User: I have a 90-residue minibinder for a co-chaperone DjlA N-terminal domain-containing protein. How does it sit on its target?

Starting design: SAMRRLLEQLAADLKTLFEGLQASIARYGNDPRRLRGFRSELQRLQARIDAAAKAFRAGPEPDDPELAAAVVDLIELANFVMNDINERLR

Target: MLEWLKTNAAKARGTLAAEVAKYRNRTFMEAVANGCALMSAADGEIKSQEKLKMTGFIKGSAELKVFDLDEVIGVFSAACGKFEFDFQIGQAEALKAIGRIKGKDGEARLLVRVVCAVGASDGDFDAKEKAVGRVICLELGLNPADFQL

The predicted pose of the binder on its target:
């Protein structure tokens, strides 16, 4: 049974990656990176260990391989730096970057799926990360229930 | 081990659900009553997967790479299937 599981999880990741490839633009890439930054700061602050952990998830993500990962990490790190300076201001700026794809329904829905998939990469997607997912959905005008949030 | 047996049972249950869903879509299309039935079943399965993930982290083998990968794969595949159901219900 675990071989069937491994095979079909890999197919699911490949399907999502193919959808991401259709939206190879900087606005979408920045939205993803800012979503990952918000996930890393789900506690309301950003810690060095959480930054390192999320950087590893980004580098290992099948879903993001279409992007220049150094650019994704650069945007992610910049957003985290703003959290270190002032979390409320940094959060507002991250949500503003995400909000730039509001109204592009397919792209916005894909953003939520991708950010949640990256956030779940260690098998631990808890209530705090789900709350971040709900905040992202609200910024995009999406129903969190559609994403198990 | 007991954890391995649990993860294999969850994978078997997910396989049965996934194949049943595919067969239902092939025969009946996006029938909302059937899709909502699969969604309810999958929600219950996701709760069992989440509980197993918690038990794995708290248990004696948290560094077993095969079991750790299986936990991640269960979460991700279940979420992928749930997203597919929800898209078809839109």
């Amino acid at each position: 049974m675990l071989e069937w599981l491994k095979t079909n999880a890999a197919k699911a990741r490949g399907t999502l990656a193919a959808e991401v490839a259709k939206y190879r633009n900087r606005t979408f890439m920045e939205a993803v990176a800012n979503g990952c930054a918000l996930m890393s700061a789900a506690d309301g602050e950003i810690k060095s260990q959480e930054k390192l952990k999320m950087t590893g998830f980004i580098k290992g993500s099948a879903e993001l391989k279409v992007f220049d990962l150094d650019e994704v990490i650069g945007v992610f790190s910049a957003a985290c730096g703003k959290f270190e300076f002032d979390f409320q201001i940094g959060q507002a700026e991250a949500l503003k970057a995400i909000g730039r794809i509001k109204g592009k329904d397919g792209e916005a829905r894909l953003l939520v799926r991708v950010v949640c998939a990256v956030g779940a990469s260690d098998g631990d997607f808890d209530a705090k990360e789900k709350a971040v997912g709900r905040v992202i959905c609200l910024e995009l005008g999406l129903n969190p229930a559609d994403f198990q949030l | 081990s007991a954890m391995r047996r649990l993860l294999e049972q969850l994978a078997a249950d997910l396989k049965t659900l996934f194949e049943g869903l595919q067969a239902s879509i092939a025969r009946y299309g996006n029938d909302p009553r059937r899709l909502r039935g699969f969604r309810s079943e999958l929600q219950r399965l996701q709760a069992r997967i989440d509980a197993a993930a918690k038990a794995f982290r708290a248990g004696p083998e948290p560094d077993d790479p095969e079991l750790a990968a299986a936990v991640v794969d269960l979460i991700e595949l279940a979420n992928f299937v749930m997203n597919d159901i929800n898209e078809r219900l839109r």

Expert: Binder helix 1 lies against the target's N-terminal end, around Met1, Trp4 and Leu5. Helix 3 supplies most of the interface, running from that patch past target Arg13 to Arg109 and Gln148. From helix 2, binder Arg57 forms a salt bridge with target Asp124. All structures and binding outcomes here are computed, with no experiments behind them.

User: Binder Ala11 rests against target Met1 and Leu5. Does A11W make the binder stick better?

Expert: No, predicted binding is far worse, and the variant finds no reliable placement. The indole ring probably cannot fit where a methyl group sits.

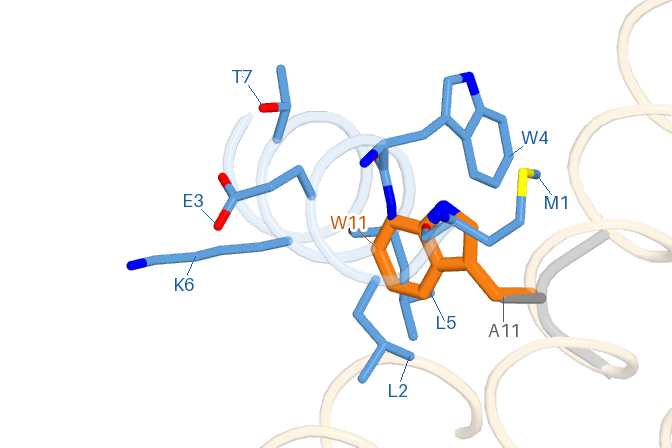
A11W overlaid on the earlier pose, with the old side chain gray, the new one orange and target residues, including Met1 and Leu5, blue. Dashes in these pictures mark polar contacts in a single prediction; a bond that most other predictions lack is treated as absent in the text.

User: Binder Asn86 hydrogen-bonds to the backbone of target Asp146. What is the expected affinity change for N86Q?

Expert: None to speak of. Glutamine loses the bond and only grazes target Ala145, Asp146 and Gln148, suggesting that the bond contributes little.

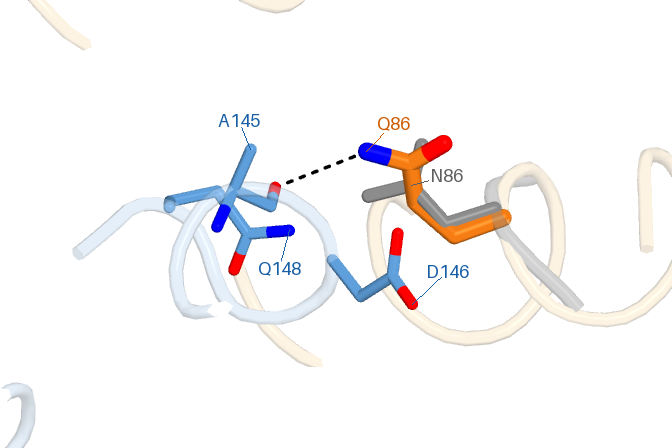
N86Q beside target Ala145, Asp146 and Gln148.

User: Binder Phe18 leans on target Trp4. What's the likely effect of F18L?

Expert: Likely no real change. Leucine still meets the tryptophan, although binder Leu14 loses touch with it. An aromatic ring seems optional here.

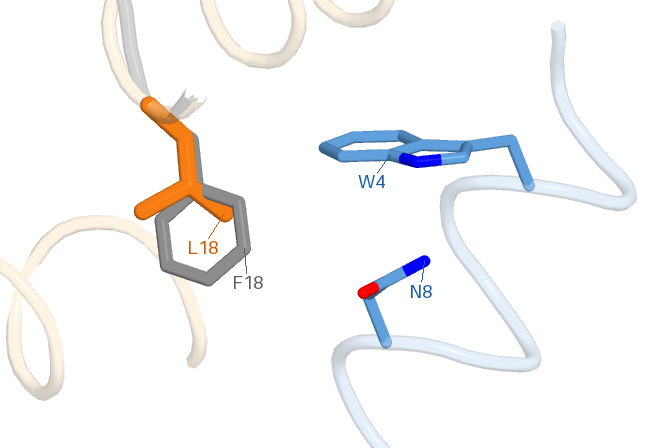
F18L with target Trp4 and Asn8.

User: Binder Arg90 pairs with target Asp105 while lying against the like-charged Arg109. Does R90V improve binding?

Expert: No, predicted binding is worse. Valine makes no lasting contact, and binder Leu14 and Glu66 lose theirs. The salt bridge may be worth more than the nearby repulsion costs.

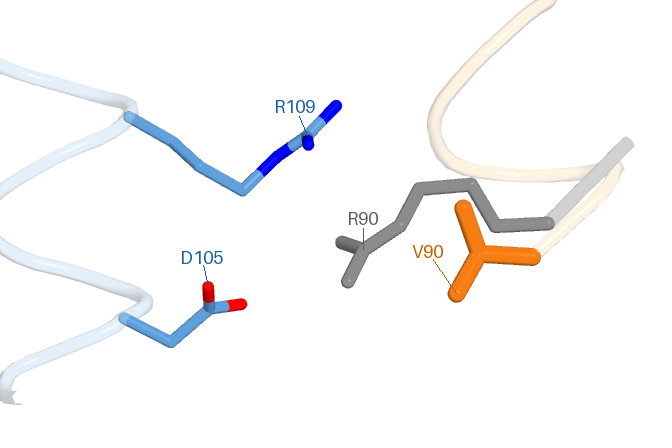
R90V with target Asp105 and Arg109.

User: Binder Ile75 touches target Gly123. How is affinity expected to change with I75Y?

Expert: Hardly at all. Tyrosine meets the same glycine. Elsewhere, binder Ala70 and Glu76 gain contacts while Leu14, Glu66 and Glu87 lose theirs, perhaps an even trade.

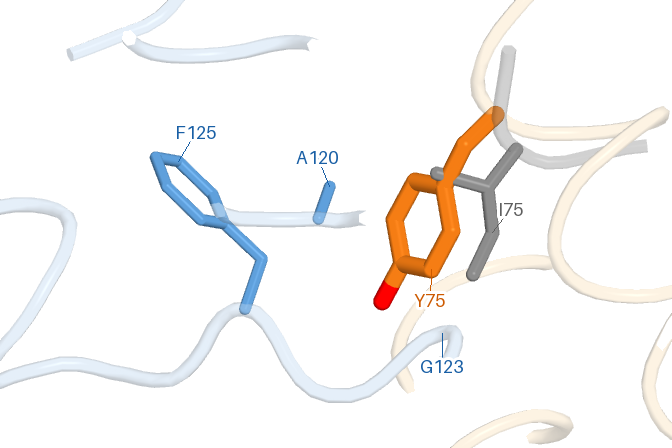
I75Y near target Ala120, Gly123 and Phe125.

User: What is L14I likely to do, given that binder Leu14 contacts target Trp4?

Expert: Predicted binding stays about level. Isoleucine only brushes the ring, so close packing from this position appears dispensable.

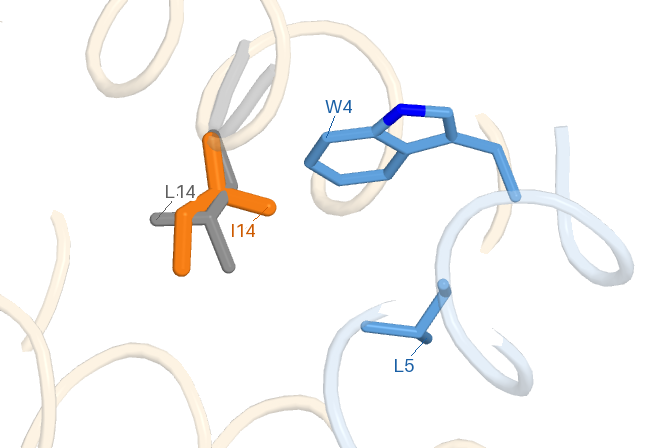
L14I beside target Trp4 and Leu5.

User: Binder Phe80 covers target Ala12 and Thr15. Does F80H give a tighter hold?

Expert: No, it weakens modelled binding. Histidine reaches the same residues, while binder Glu66 leaves target Leu2. The local contacts don't explain the loss, though a more polar ring may suit this patch less well.

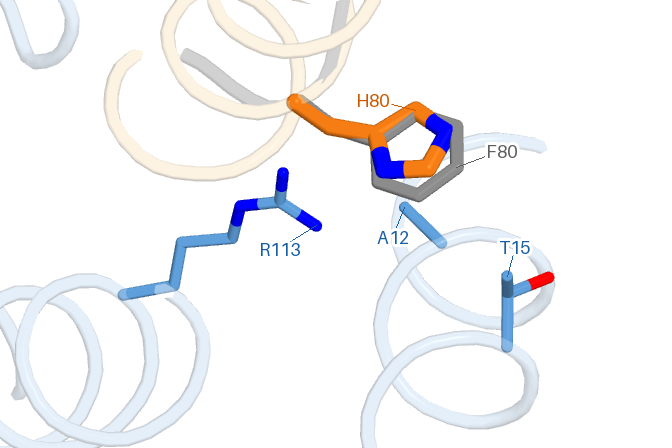
F80H with target Ala12, Thr15 and Arg113.

User: Binder Leu77 nestles among target Trp4, Leu5, Asn8 and Ala9. What affinity change is expected from L77E?

Expert: A large predicted decrease. Glutamate keeps target Asn8 and Ala9 but loses Trp4 and Leu5. Burying a charge in this mostly hydrophobic spot is probably costly.

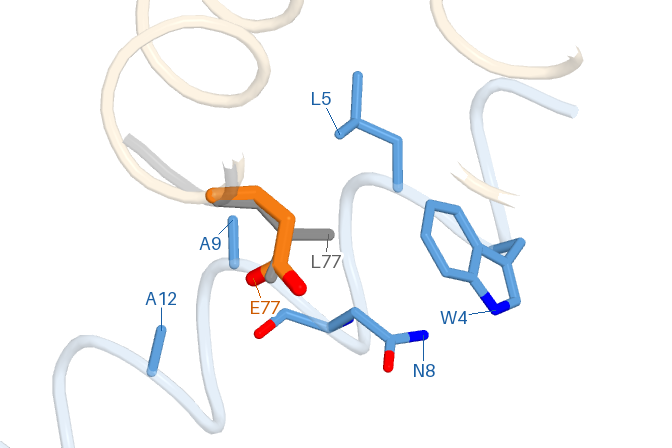
L77E among target Trp4, Leu5, Asn8 and Ala9.

User: Binder Met82 lies against target Gln148. What's the likely effect of M82A?

Expert: A predicted gain in binding, making this the current lead. Alanine still touches Gln148, which now hydrogen-bonds to binder Asn79. Removing methionine may let the target's tail settle more comfortably, though the contacts leave the cause uncertain.

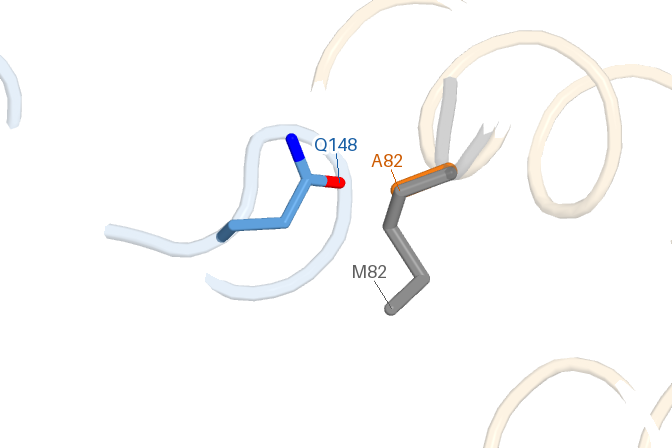
M82A beside target Gln148.

User: In that lead, binder Lys15 lies along target Met1 and Trp4. Does adding K15I help it stick?

Expert: No, computed binding is far worse. Isoleucine keeps only Trp4, binder Ala12 loses target Met1, and binder Arg57 loses its hydrogen bond to target Gly123. A shorter, branched, uncharged side chain may shift how the whole binder sits.

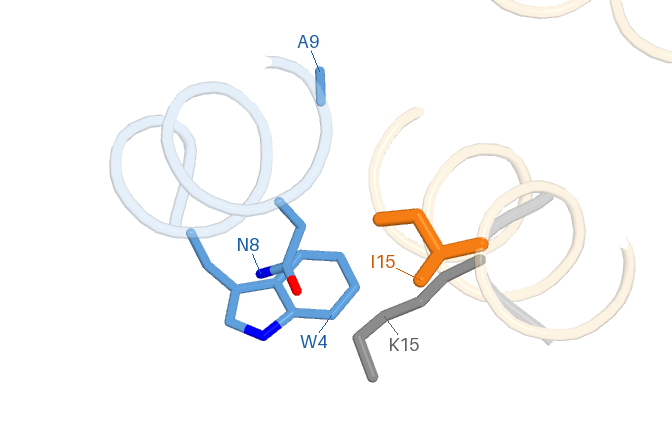
K15I near target Trp4, Asn8 and Ala9, with the old binder overlaid on the new pose.

User: Binder Asp73 touches target Leu5 and Ala9 and forms a salt bridge with Arg13. What is the expected affinity change for D73E?

Expert: A steep predicted drop. Glutamate keeps the packing and reaches target Lys6, but gives up the bridge. Since the charge is unchanged, the extra length probably fits poorly against the target helix.

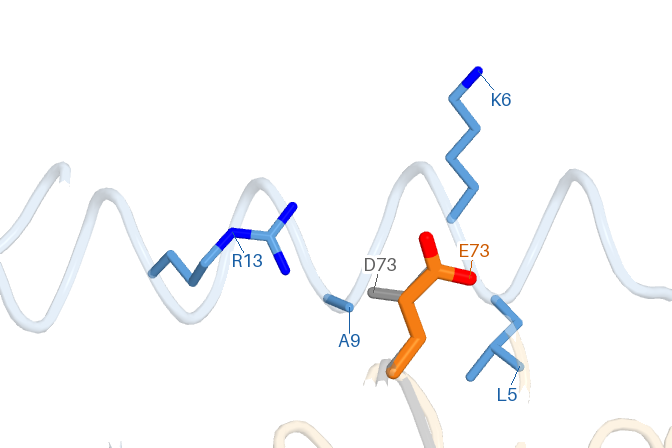
D73E with target Leu5, Lys6, Ala9 and Arg13.

User: Binder Ala82 contacts target Gln148. What would A82P likely do?

Expert: Little to predicted binding, despite proline's tendency to disrupt helices. Proline and binder Gln46 both touch Gln148, while binder Asn79 loses its hydrogen bond. That bond alone therefore seems not to explain alanine's advantage over methionine.

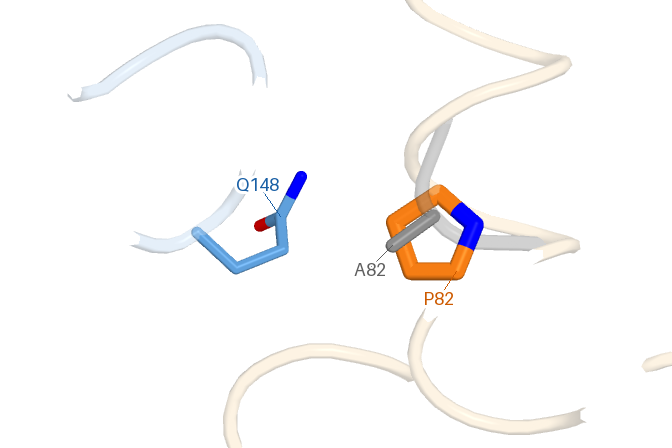
A82P beside target Gln148.

User: Back at binder Asp73, with its contacts to target Leu5, Ala9 and Arg13, does D73S bind better?

Expert: No, predicted binding stays roughly where it is. Serine keeps only Leu5. The salt bridge thus looks expendable, which supports size as glutamate's problem.

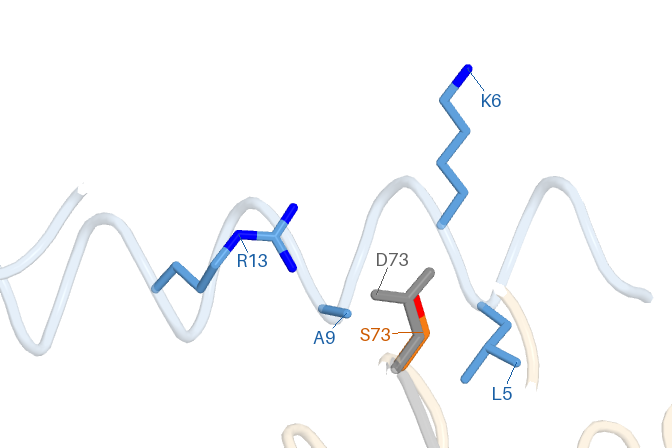
D73S with target Leu5, Lys6, Ala9 and Arg13.

User: Binder Glu76 pairs with target Arg13 but also sits near target Glu63. What affinity change should I expect from E76F?

Expert: A predicted increase, so this mutation joins M82A in the current lead. The ring settles against target Ala12, Arg13, Leu16 and Ala117, and binder Leu14 regains target Trp4. Filling a largely nonpolar site while removing repulsion between acids probably outweighs the lost salt bridge.

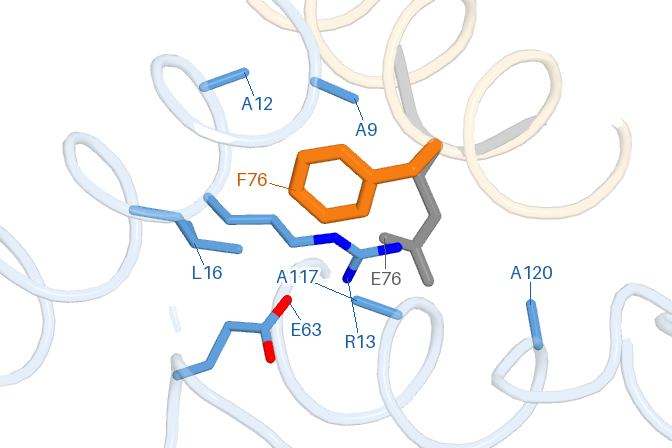
E76F among target Ala12, Arg13, Leu16, Glu63 and Ala117.

User: In this lead, binder Ala70 touches target Leu2. What's the likely result of A70I?

Expert: No real change in modelled binding. Isoleucine keeps that contact, binder Leu77 picks up target Leu5, and binder Ala11 loses target Met1. The added bulk seems merely to redistribute packing.

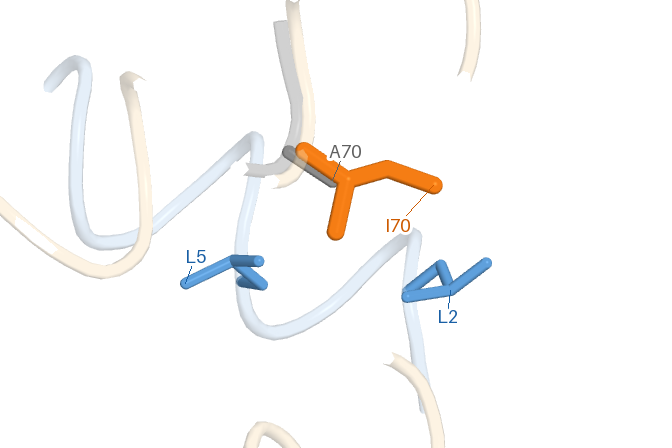
A70I beside target Leu2 and Leu5.

User: Binder Lys15 still rests on target Met1 and Trp4. Does K15R strengthen binding?

Expert: No, the prediction is about the same. Arginine preserves both contacts, as isoleucine does not, suggesting that a long, flexible, positive side chain suits the position.

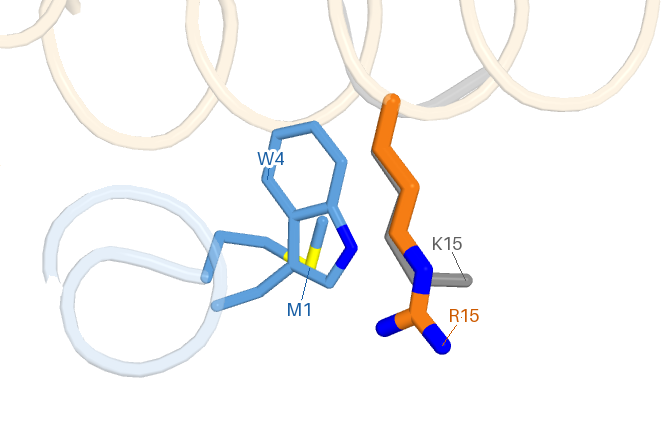
K15R with target Met1 and Trp4.

User: What is the expected affinity change if the step is A82Q, where the binder's alanine meets target Gln148?

Expert: Nothing appreciable. Glutamine holds the same contact. Since it is nearly as large as methionine, small size alone is unlikely to explain the earlier gain.

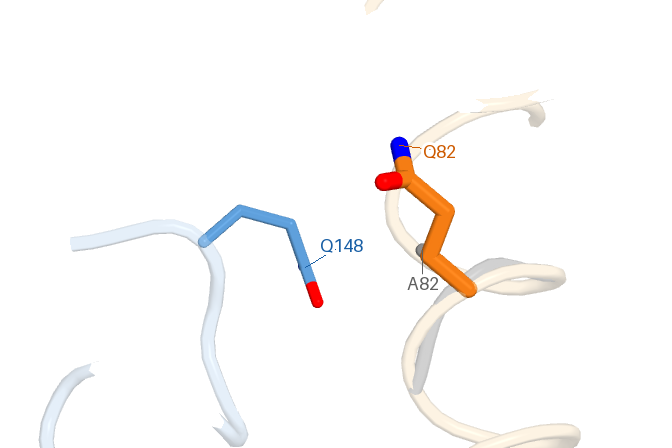
A82Q beside target Gln148.

User: Binder Glu87 forms a salt bridge with target Arg109. What's the likely effect of E87N?

Expert: Likely no real change. Asparagine has no stable partner on the target. The bridge may add little, as is common when water competes for the charges.

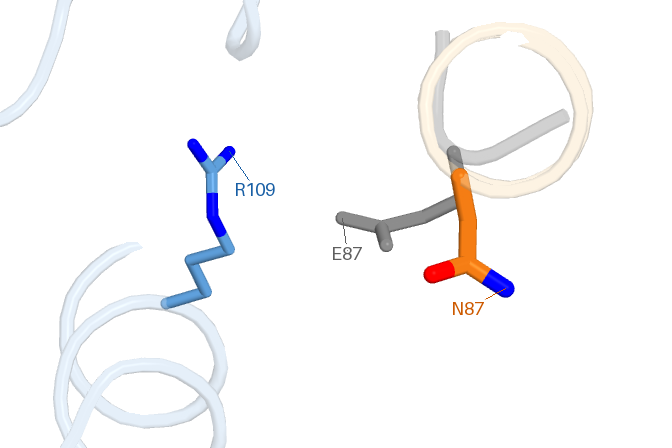
E87N near target Arg109.

User: Binder Ala12 sits against target Met1. Does A12S make it stick better?

Expert: No, predicted binding is essentially unchanged. Serine keeps the contact, though binder Leu14 slips off target Trp4. Either small side chain seems to fit.

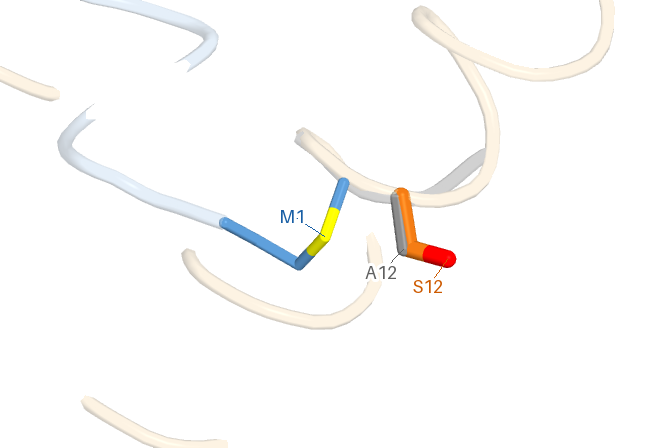
A12S beside target Met1.

User: Which design comes out best overall?

Expert: The one carrying M82A and E76F: SAMRRLLEQLAADLKTLFEGLQASIARYGNDPRRLRGFRSELQRLQARIDAAAKAFRAGPEPDDPELAAAVVDLIFLANFVANDINERLR

It is predicted to bind far better than the starting design, with a confidently modelled interface. Binder Asn79, Asn83 and Asn86 hydrogen-bond to target Gln148, and binder Asp50 pairs with target Lys130.

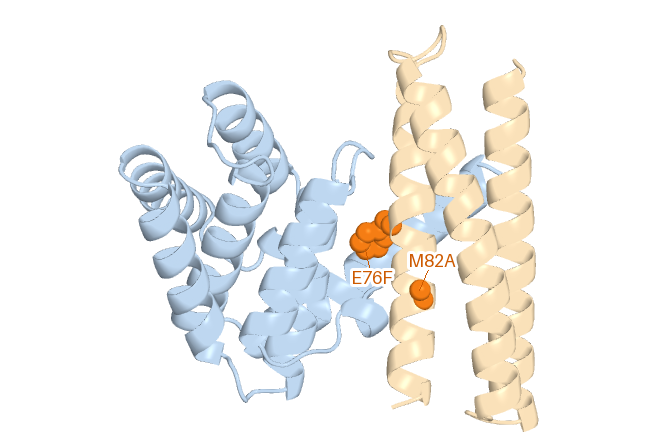
The final complex, with the target pale blue, the binder pale orange and the M82A and E76F side chains as orange spheres.

User: So what does this target want from a binder?

Expert: The predictions favor a hydrophobic face on binder helix 3: Phe76 against target Leu16 and Ala117, Leu77 beside target Trp4 and Ala9, and Phe80 over target Ala12 and Thr15. They also favor lysine or arginine at binder position 15, and keeping binder Arg90 next to target Asp105.

Where the helices approach closely, short side chains do best: alanine at binder position 11, and aspartate or serine at 73. At binder position 82, alanine beats methionine, with proline and glutamine doing about as well as alanine.

On the binder, the predictions argue against great bulk at 11, extra length at 73, isoleucine at 15, a negative charge at 77, histidine at 80 and valine at 90. Salt bridges need judging individually: those from binder positions 73 and 87 appear dispensable, and at 76 the predictions prefer a well-packed ring.